Student: A tryptophan on a helix, with other hydrophobic side chains nearby, marks this site on a phage tail assembly chaperone from Gemmata. The binder is a nanobody, numbered sequentially along its chain rather than by an antibody scheme.

The target, possibly one domain of the protein, is: MTKEDLIAALKKKPITVTVGDVEVFVKPLTVAEKEKFAAWRKDNPGPIGVVGRLLAASLCDESGALLFAGPEEVADLDGALAEQVWDRVIEISGMGADPKKASSPSGQA

The starting nanobody is: QVQLQESGGGLVQAGGSLRLSCAASGSSGAIFWMGWYRQAPGKQREFVAISDDEIKNYAGSVKGRFTISRDNAKNTVYLQMNSLEPEDTAVYYCNVFVSMREYWGQGTQVTVSA

This is the structural model for those sequences.
């Protein structure tokens, strides 16, 4: 396996999420984006800013280029529409879920 | 609708330890964070500890004494509280974030006597 093959395997293409009549694209957070979030999160443990930051790092065009410069631009999104993509954003980045649990919906059942 | 079941509170002498648990059920989405807040009589609810995915954060007043952990297979968060002080006396609330919504437990009383 070449270095290029390994890098390609570690990068996922954006997935499409349908929101009403439109399609949005969601990509996983890169290593750098996860580290930036973790650093910010250390100083900001409450709920404010979490959703905006993760959406801004994930919402992209079909090529994977980010749609928003930062969480402030995402803050203007309709909350109900943002809710429709949130679970996919968390899932594609492997946040809040155990990879072994992803092969079984309940993990316990 | 997410249901939260807290346990492990009680009365303990200063310097003692307690372990709180909070089990979440009824979630239709992935649980992003699980954590603990507390509220002493006459005071505002305050942050204690939170566990996102792999990230753990603590209030300065509890660092080094409290440890948060999660068992994602059971959707359960724990708070190991060591070296308890009378100032830790409060109702401790479980806090969970699922599908862009916050959920709160009913609280469990922790009382630390001198």
């Amino acid at each position: 396996m070449t270095k290029e093959d390994l890098i390609a395997a570690l990068k996922k293409k954006p997935i499409t999420v349908t929101v009403g009549d439109v399609e949005v694209f969601v990509k996983p957070l890169t290593v750098a984006e996860k580290e930036k979030f973790a650093a910010w999160r250390k100083d900001n443990p409450g709920p404010i800013g979490v959703v905006g930051r993760l959406l801004a790092a994930s919402l992209c065009d079909e090529s994977g280029a980010l749609l928003f410069a930062g969480p402030e631009e995402v803050a203007d999104l309709d909350g109900a529409l943002a809710e429709q993509v949130w679970d996919r954003v968390i899932e594609i980045s492997g946040m809040g879920a155990d990879p072994k649990k992803a092969s079984s919906p309940s993990g316990q059942a | 609708q997410v249901q939260l079941q807290e346990s492990g509170g009680g009365l303990v002498q200063a310097g003692g330890s307690l372990r709180l648990s909070c089990a979440a059920s009824g979630s239709s989405g992935a649980i992003f964070w699980m954590g603990w807040y507390r509220q002493a009589p006459g005071k505002q609810r305050e942050f204690v500890a939170i566990s996102d995915d792999e990230i753990k954060n603590y209030a300065g007043s509890v660092k080094g004494r409290f440890t948060i952990s999660r068992d994602n297979a059971k959707n359960t968060v724990y708070l190991q509280m060591n070296s308890l002080e009378p100032e830790d006396t409060a109702v401790y609330y479980c806090n969970v974030f699922v599908s862009m919504r916050e959920y709160w437990g009913q609280g469990t009383q922790v009382t630390v006597s001198a």

How do they meet?

Tutor: All the structures and binding effects here are computed, and none is measured. The tryptophan is target W86, touched by F32 from the nanobody's CDR1 loop and by F97 and M100 from CDR3. CDR2 lies toward target R41. Each round changes the best design so far and is compared with it.

Student: What does M100Q do in CDR3?

Tutor: It is predicted to be strongly deleterious. Methionine rests against target V51, A82, E83 and W86, whereas glutamine yields no reliable binding pose. The two are similar in length, so a polar amide probably suits this largely greasy patch poorly.

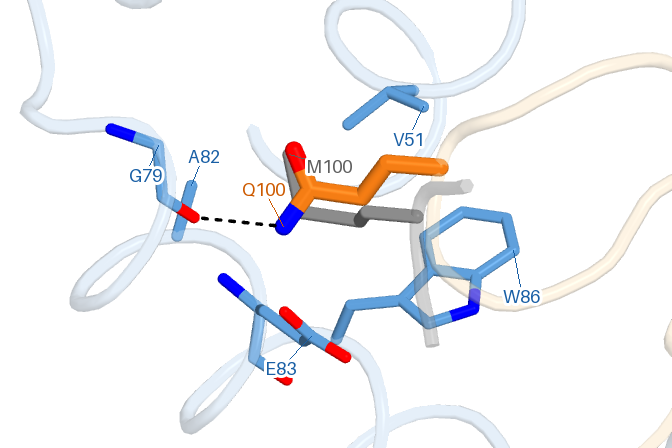
M100Q is shown near target V51, A82, E83 and W86, with the old side chain gray, the new one orange and target residues blue. Here and below, any dashes link polar atoms that lie close in one sampled model; the text counts only contacts that most of the models share.

Student: And N57G, in CDR2?

Tutor: That is predicted to be neutral, so it isn't kept. Asparagine hydrogen-bonds to the backbone of target R41 and touches P45, which glycine only grazes. New contacts elsewhere, including a hydrogen bond from binder D53 to the target G96 backbone, may compensate.

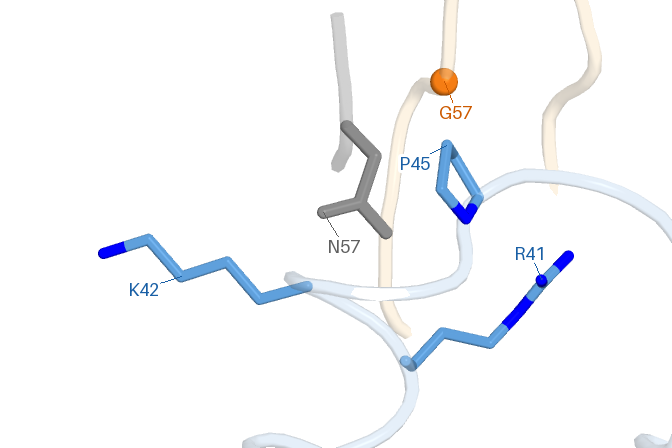
N57G is shown with target R41, K42 and P45.

Student: What about I50R+D52G in the same loop?

Tutor: The pair underperforms in silico, and no dependable pose emerges. Binder I50 loses its place against target P45, and D52 its salt bridge to target R41. Removing an acid while adding a positive charge near that arginine is a plausible cause, though the swaps can't be separated.

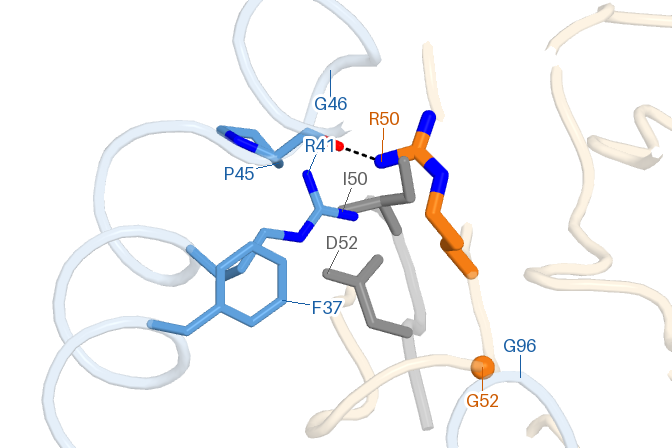
I50R+D52G is shown near target F37, R41 and P45.

Student: How does D52E+K56T fare, also in CDR2?

Tutor: It is expected to be a stronger binder and becomes the best design so far. Glutamate keeps the salt bridge to target R41, while position 56 has no lasting contact before or after. The nanobody shifts, its N57 gaining a hydrogen bond to the target K42 backbone and its S99 losing one to target D87. The longer acid may allow a better fit, but K56T could contribute too.

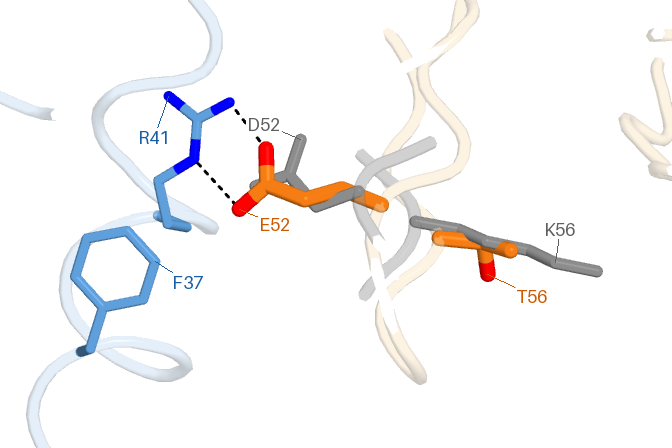
D52E+K56T is shown with target F37 and R41.

Student: What follows from S27L+I55S, in CDR1 and CDR2?

Tutor: Predicted binding is about the same, and the pair is set aside. Neither residue at binder position 27 holds on to the target. Serine at 55 gives up isoleucine's contact with target A38, apparently at little cost.

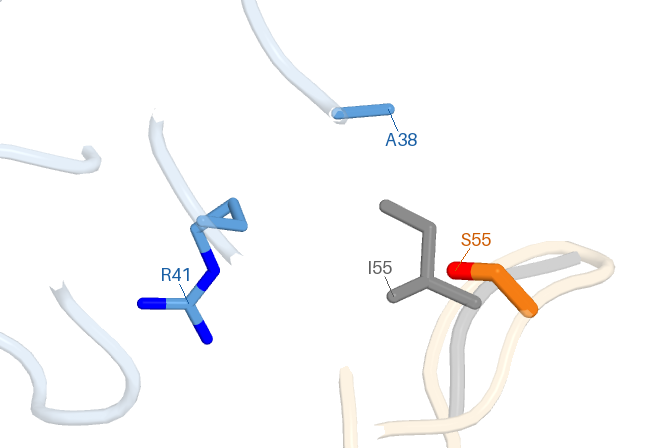
I55S is shown with target A38 and R41.

Student: And F32E+I50V?

Tutor: This is a far poorer predicted binder, with no trustworthy pose. Binder F32 nestles among target F37, V50, L54, W86, I90 and M95, while binder I50 only brushes R41 and P45. Burying a charge in that hydrophobic pocket is the likelier problem.

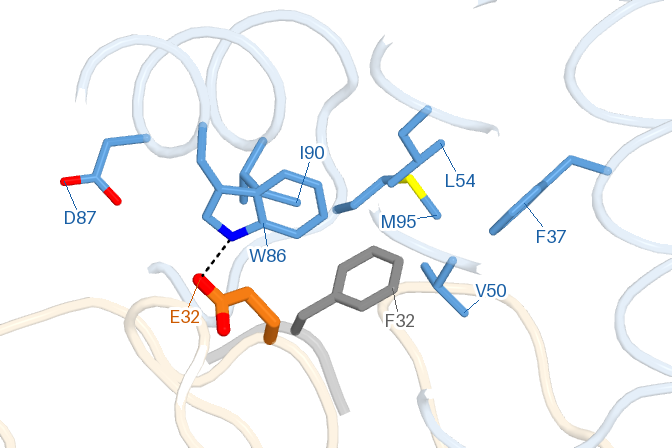
F32E is shown among target F37, V50, L54, W86, I90 and M95.

Student: Suppose the round is F32E+D53T instead?

Tutor: It underperforms badly in silico, again without a credible pose. The starting residues fill the pocket and, in the case of binder D53, touch target M95. Both pairs share F32E, which strengthens the suspicion against it without isolating it.

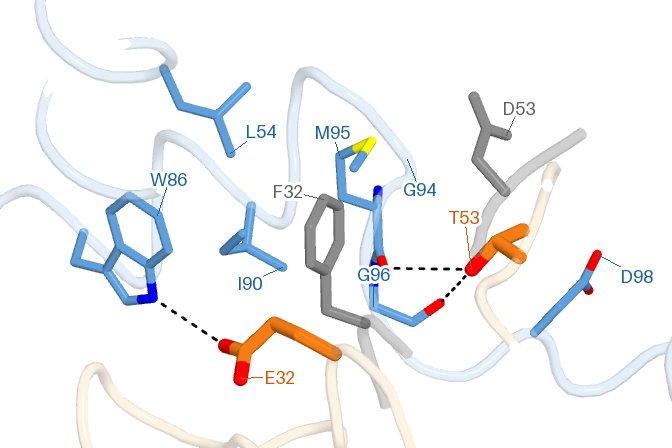
F32E+D53T is shown near target W86, I90, M95 and G96.

Student: What about G29Y+F32I, both in CDR1?

Tutor: The pair is predicted to destabilize the complex. Tyrosine leans on target D87, which glycine hardly reaches, but isoleucine keeps only target I90 from the pocket. A smaller side chain that branches near the backbone may fill the space less well, even though it is hydrophobic.

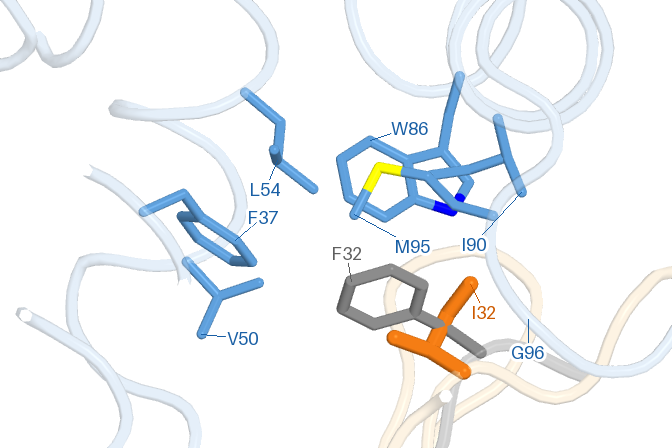
F32I is shown with target F37, V50, L54, W86, I90 and M95.

Student: What does D53V do alone, in CDR2?

Tutor: It is predicted to be neutral and isn't adopted. Valine retains the contact with target M95 and adds G96, while binder E54 forms a salt bridge with target K34. More contacts don't necessarily improve predicted binding.

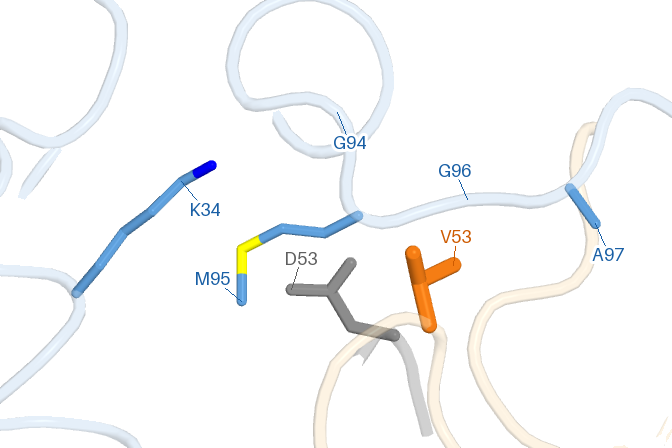
D53V is shown with target K34, M95 and G96.

Student: And A30L, in CDR1?

Tutor: It outperforms the best design so far in silico and takes its place. Alanine touches only target G96. With a shift in pose, leucine reaches target D87, I90 and E91 on the helix and A97 and D98 in the following loop. It probably fills space that alanine leaves empty, since even charged residues offer carbon stems to lean on.

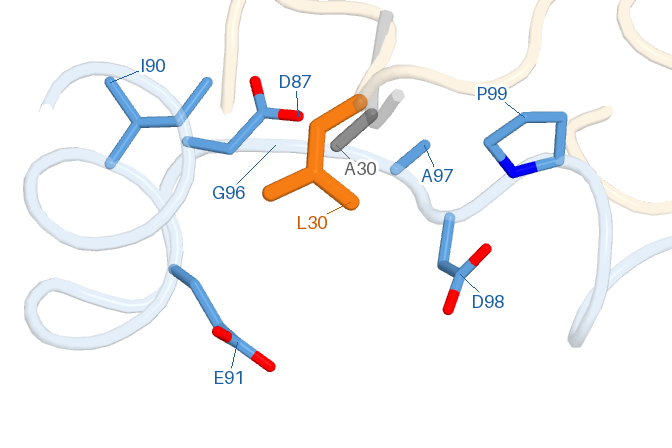
A30L is shown with target D87, I90, E91, A97 and D98.

Student: How about G29N+L30F?

Tutor: That is expected to be a weaker binder. Asparagine settles against target D87, which glycine merely skims. Phenylalanine keeps most of leucine's neighbors and adds target G96, but loses I90. A flat ring may fit less well here, although G29N also removes glycine's backbone freedom.

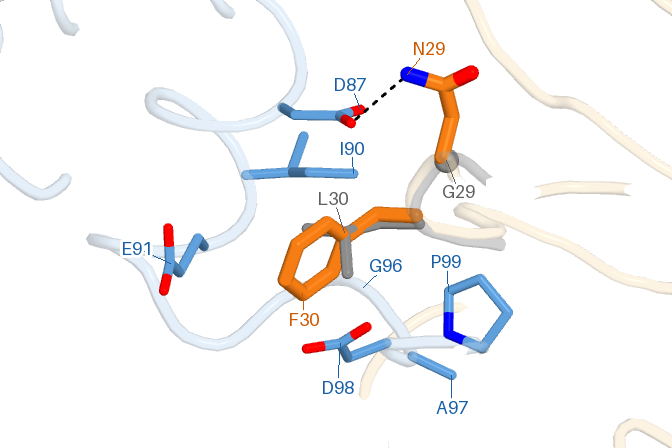
G29N+L30F is shown near target D87, I90, E91 and G96.

Student: What happens with I31F+F32L in that loop?

Tutor: The pair is predicted to be neutral, so nothing is carried forward. Binder position 31 keeps its hydrogen bond to target A97, which joins the backbones and needs no particular side chain. Leucine at 32 retains only target M95, but the pose moves and binder F97 picks up target P47 and V50. That might offset the emptier pocket.

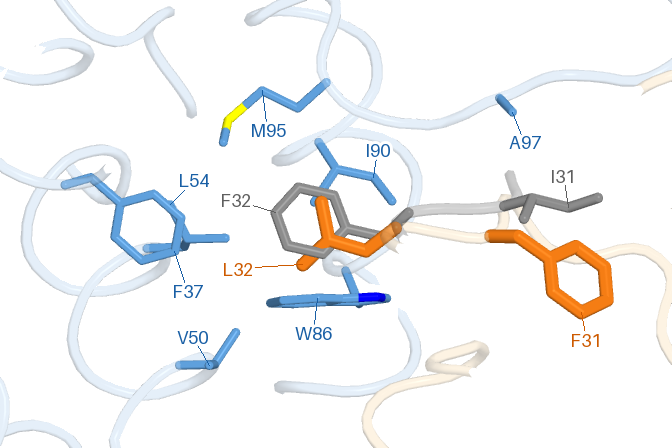
I31F+F32L is shown with target F37, W86, M95 and A97.

Student: And F97Y+R101S, in CDR3?

Tutor: It performs about equally in silico and isn't retained. Tyrosine stays on target W86 and trades V51 for P47. Serine loses arginine's salt bridge with target E83, so either that bridge matters little or the tyrosine makes up for it.

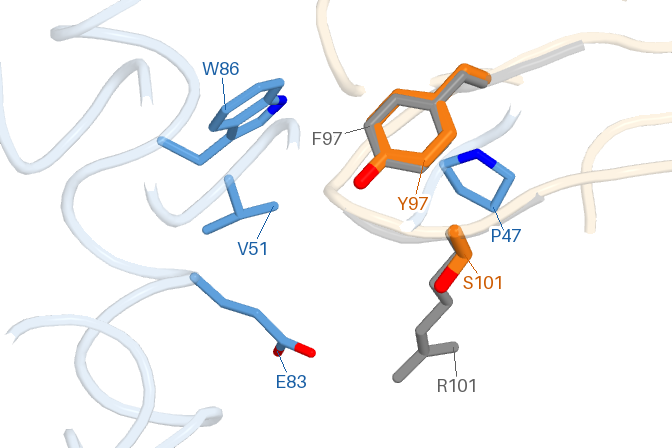
F97Y+R101S is shown with target P47, V51, E83 and W86.

Student: What about F97M+E102F, also in CDR3?

Tutor: It is predicted to destabilize the complex severely. Methionine keeps target W86 but loses V51, and position 102 touches target P47 either way. Elsewhere, binder F32 loses target F37, and binder N57 loses target K42. Removing the ring at 97 may unsettle the fit, but E102F could equally be responsible.

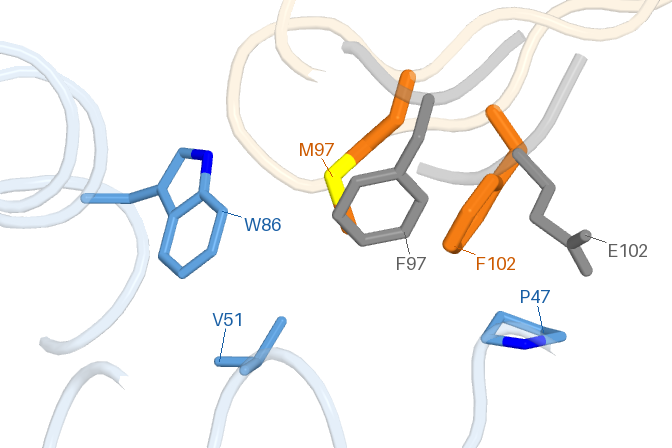
F97M+E102F is shown with target P47, V51 and W86.

Student: How does I31L+F97L compare?

Tutor: It is a poorer predicted binder. Leucine at 31 preserves the backbone bond to target A97 and also rests against that residue. Leucine at 97 keeps target W86 without V51, and the same contacts with target F37 and K42 disappear. The repetition suggests that an aromatic ring at 97 helps seat the nanobody.

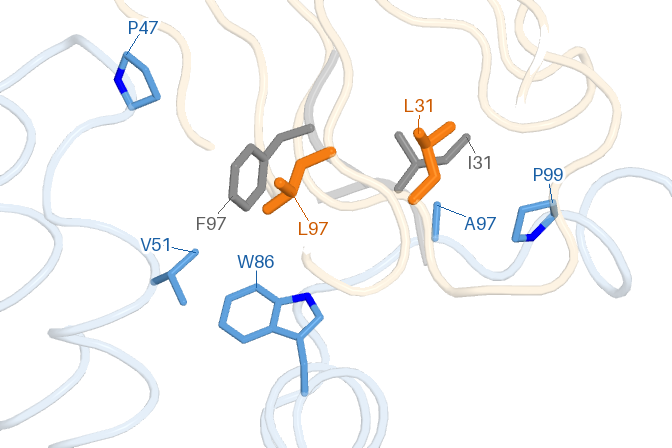
I31L+F97L is shown with target V51, W86 and A97.

Student: What does D53V+F97Y give?

Tutor: The combination is predicted to be beneficial and becomes the best design so far. Valine touches target G96 as well as M95, and tyrosine stays on target W86 while losing V51. Binder E54 again forms a salt bridge with target K34, and framework N75 hydrogen-bonds to the target P99 backbone. Each swap appeared earlier in a neutral round, but in a different setting, so neither gets sole credit.

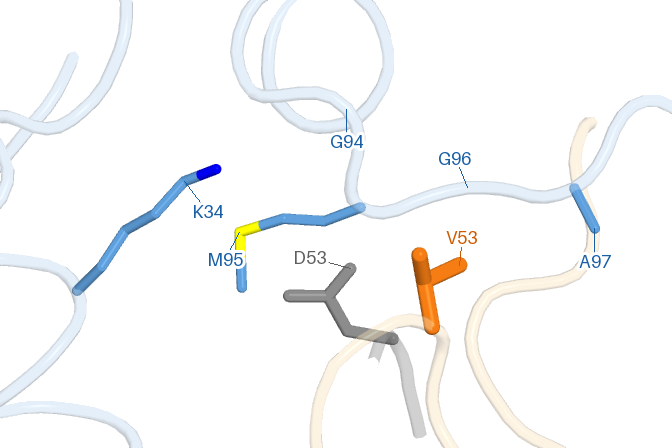
D53V is shown with target K34, M95 and G96.

Student: And E52T, in CDR2?

Tutor: It is expected to be a much weaker binder. Glutamate's salt bridge with target R41 vanishes, and the short, uncharged threonine finds no stable partner. Binder S27 also loses target P99, and binder I55 loses target F37. As a lone swap, this is good evidence that the position favors an acid.

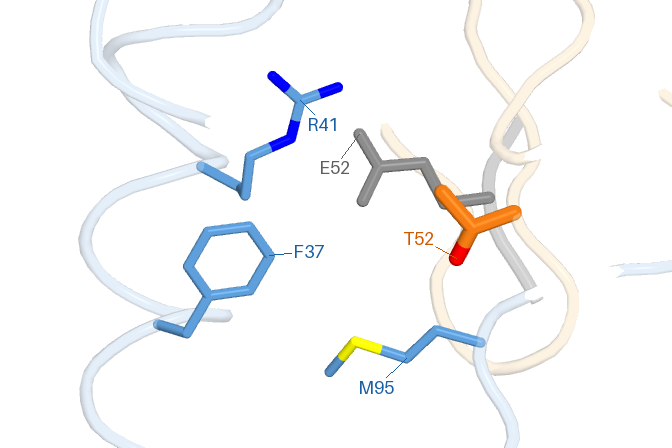
E52T is shown with target F37, R41 and M95.

Student: What about F32L+N57R?

Tutor: That pair is predicted to be highly deleterious. The pose shifts, and leucine again holds only target M95. Arginine still touches target R41 and K42, but loses asparagine's hydrogen bonds to their backbones and brings positive charge close to R41. Since F32L was tolerated alongside I31F, repulsion may be much of the problem, though the surrounding design differs too.

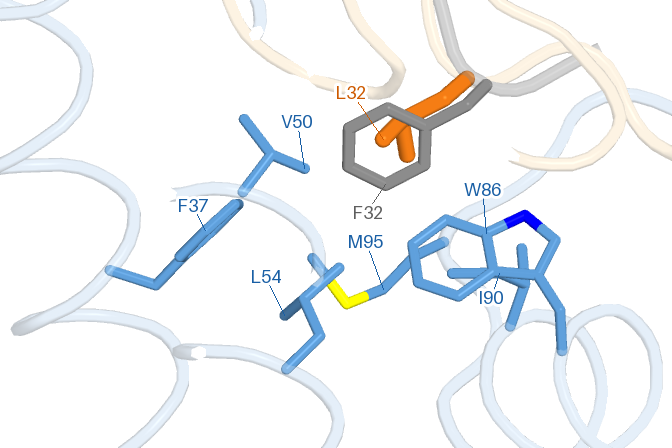
F32L is shown with target F37, V50, L54, W86, I90 and M95.

Student: And F32Y+R101Y?

Tutor: It underperforms sharply in silico, leaving no convincing pose. Binder R101 scarcely touches target E83 by now, while F32 sits in the pocket. Tyrosine's hydroxyl may be crowded or lack a partner there, but an effect of R101Y can't be excluded.

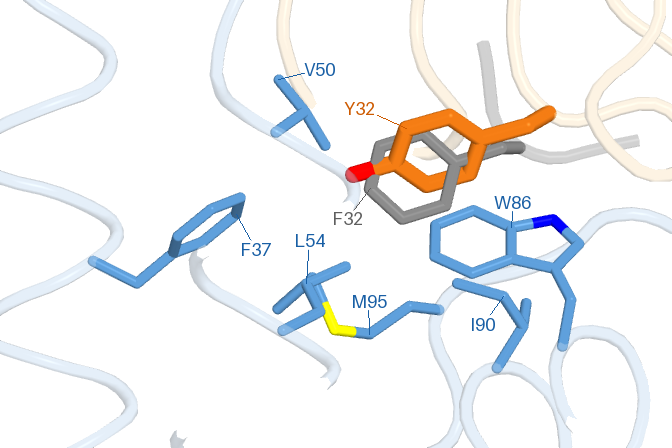
F32Y is shown among target F37, V50, L54, W86, I90 and M95.

Student: Which design is best overall?

Tutor: The one carrying A30L+D52E+D53V+K56T+F97Y. It is a far better predicted binder than the starting nanobody, and its interface is modelled with confidence.

Its sequence is: QVQLQESGGGLVQAGGSLRLSCAASGSSGLIFWMGWYRQAPGKQREFVAISEVEITNYAGSVKGRFTISRDNAKNTVYLQMNSLEPEDTAVYYCNVYVSMREYWGQGTQVTVSA

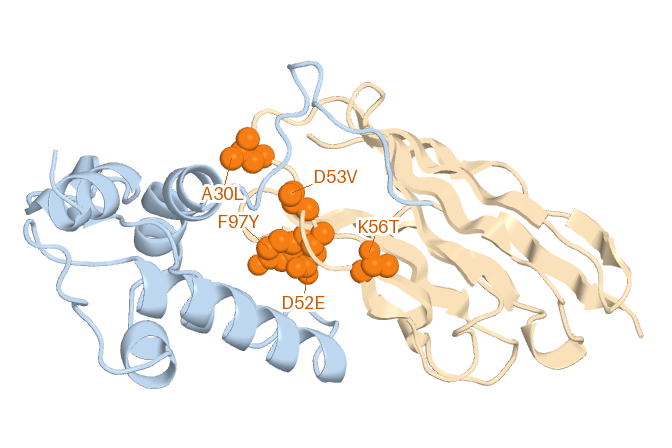
The whole final complex is shown with the target pale blue, the binder pale orange and the side chains that differ from the start as orange spheres.

Student: So what does this target want from a binder?

Tutor: The predictions favor a hydrophobic center around target W86. That means phenylalanine at binder position 32 to fill the pocket, methionine at 100 against target V51 and A82, and an aromatic ring at 97. Leucine at 30 extends the contact toward target I90 and E91, and the backbone of binder 31 pairs with target A97.

At the edge, they favor an acid at binder 52 facing target R41, with glutamate in the best design. Valine at 53 fits beside target M95, and binder E54 pairs with target K34. Asparagine at 57 bonds to the target backbone, though glycine was tolerated early on.

They argue against a polar amide at 100 and against losing the acid at 52. With less certainty, because those swaps came in pairs, they also disfavor a charge or hydroxyl at 32, a nonaromatic side chain at 97, and positive charge near target R41.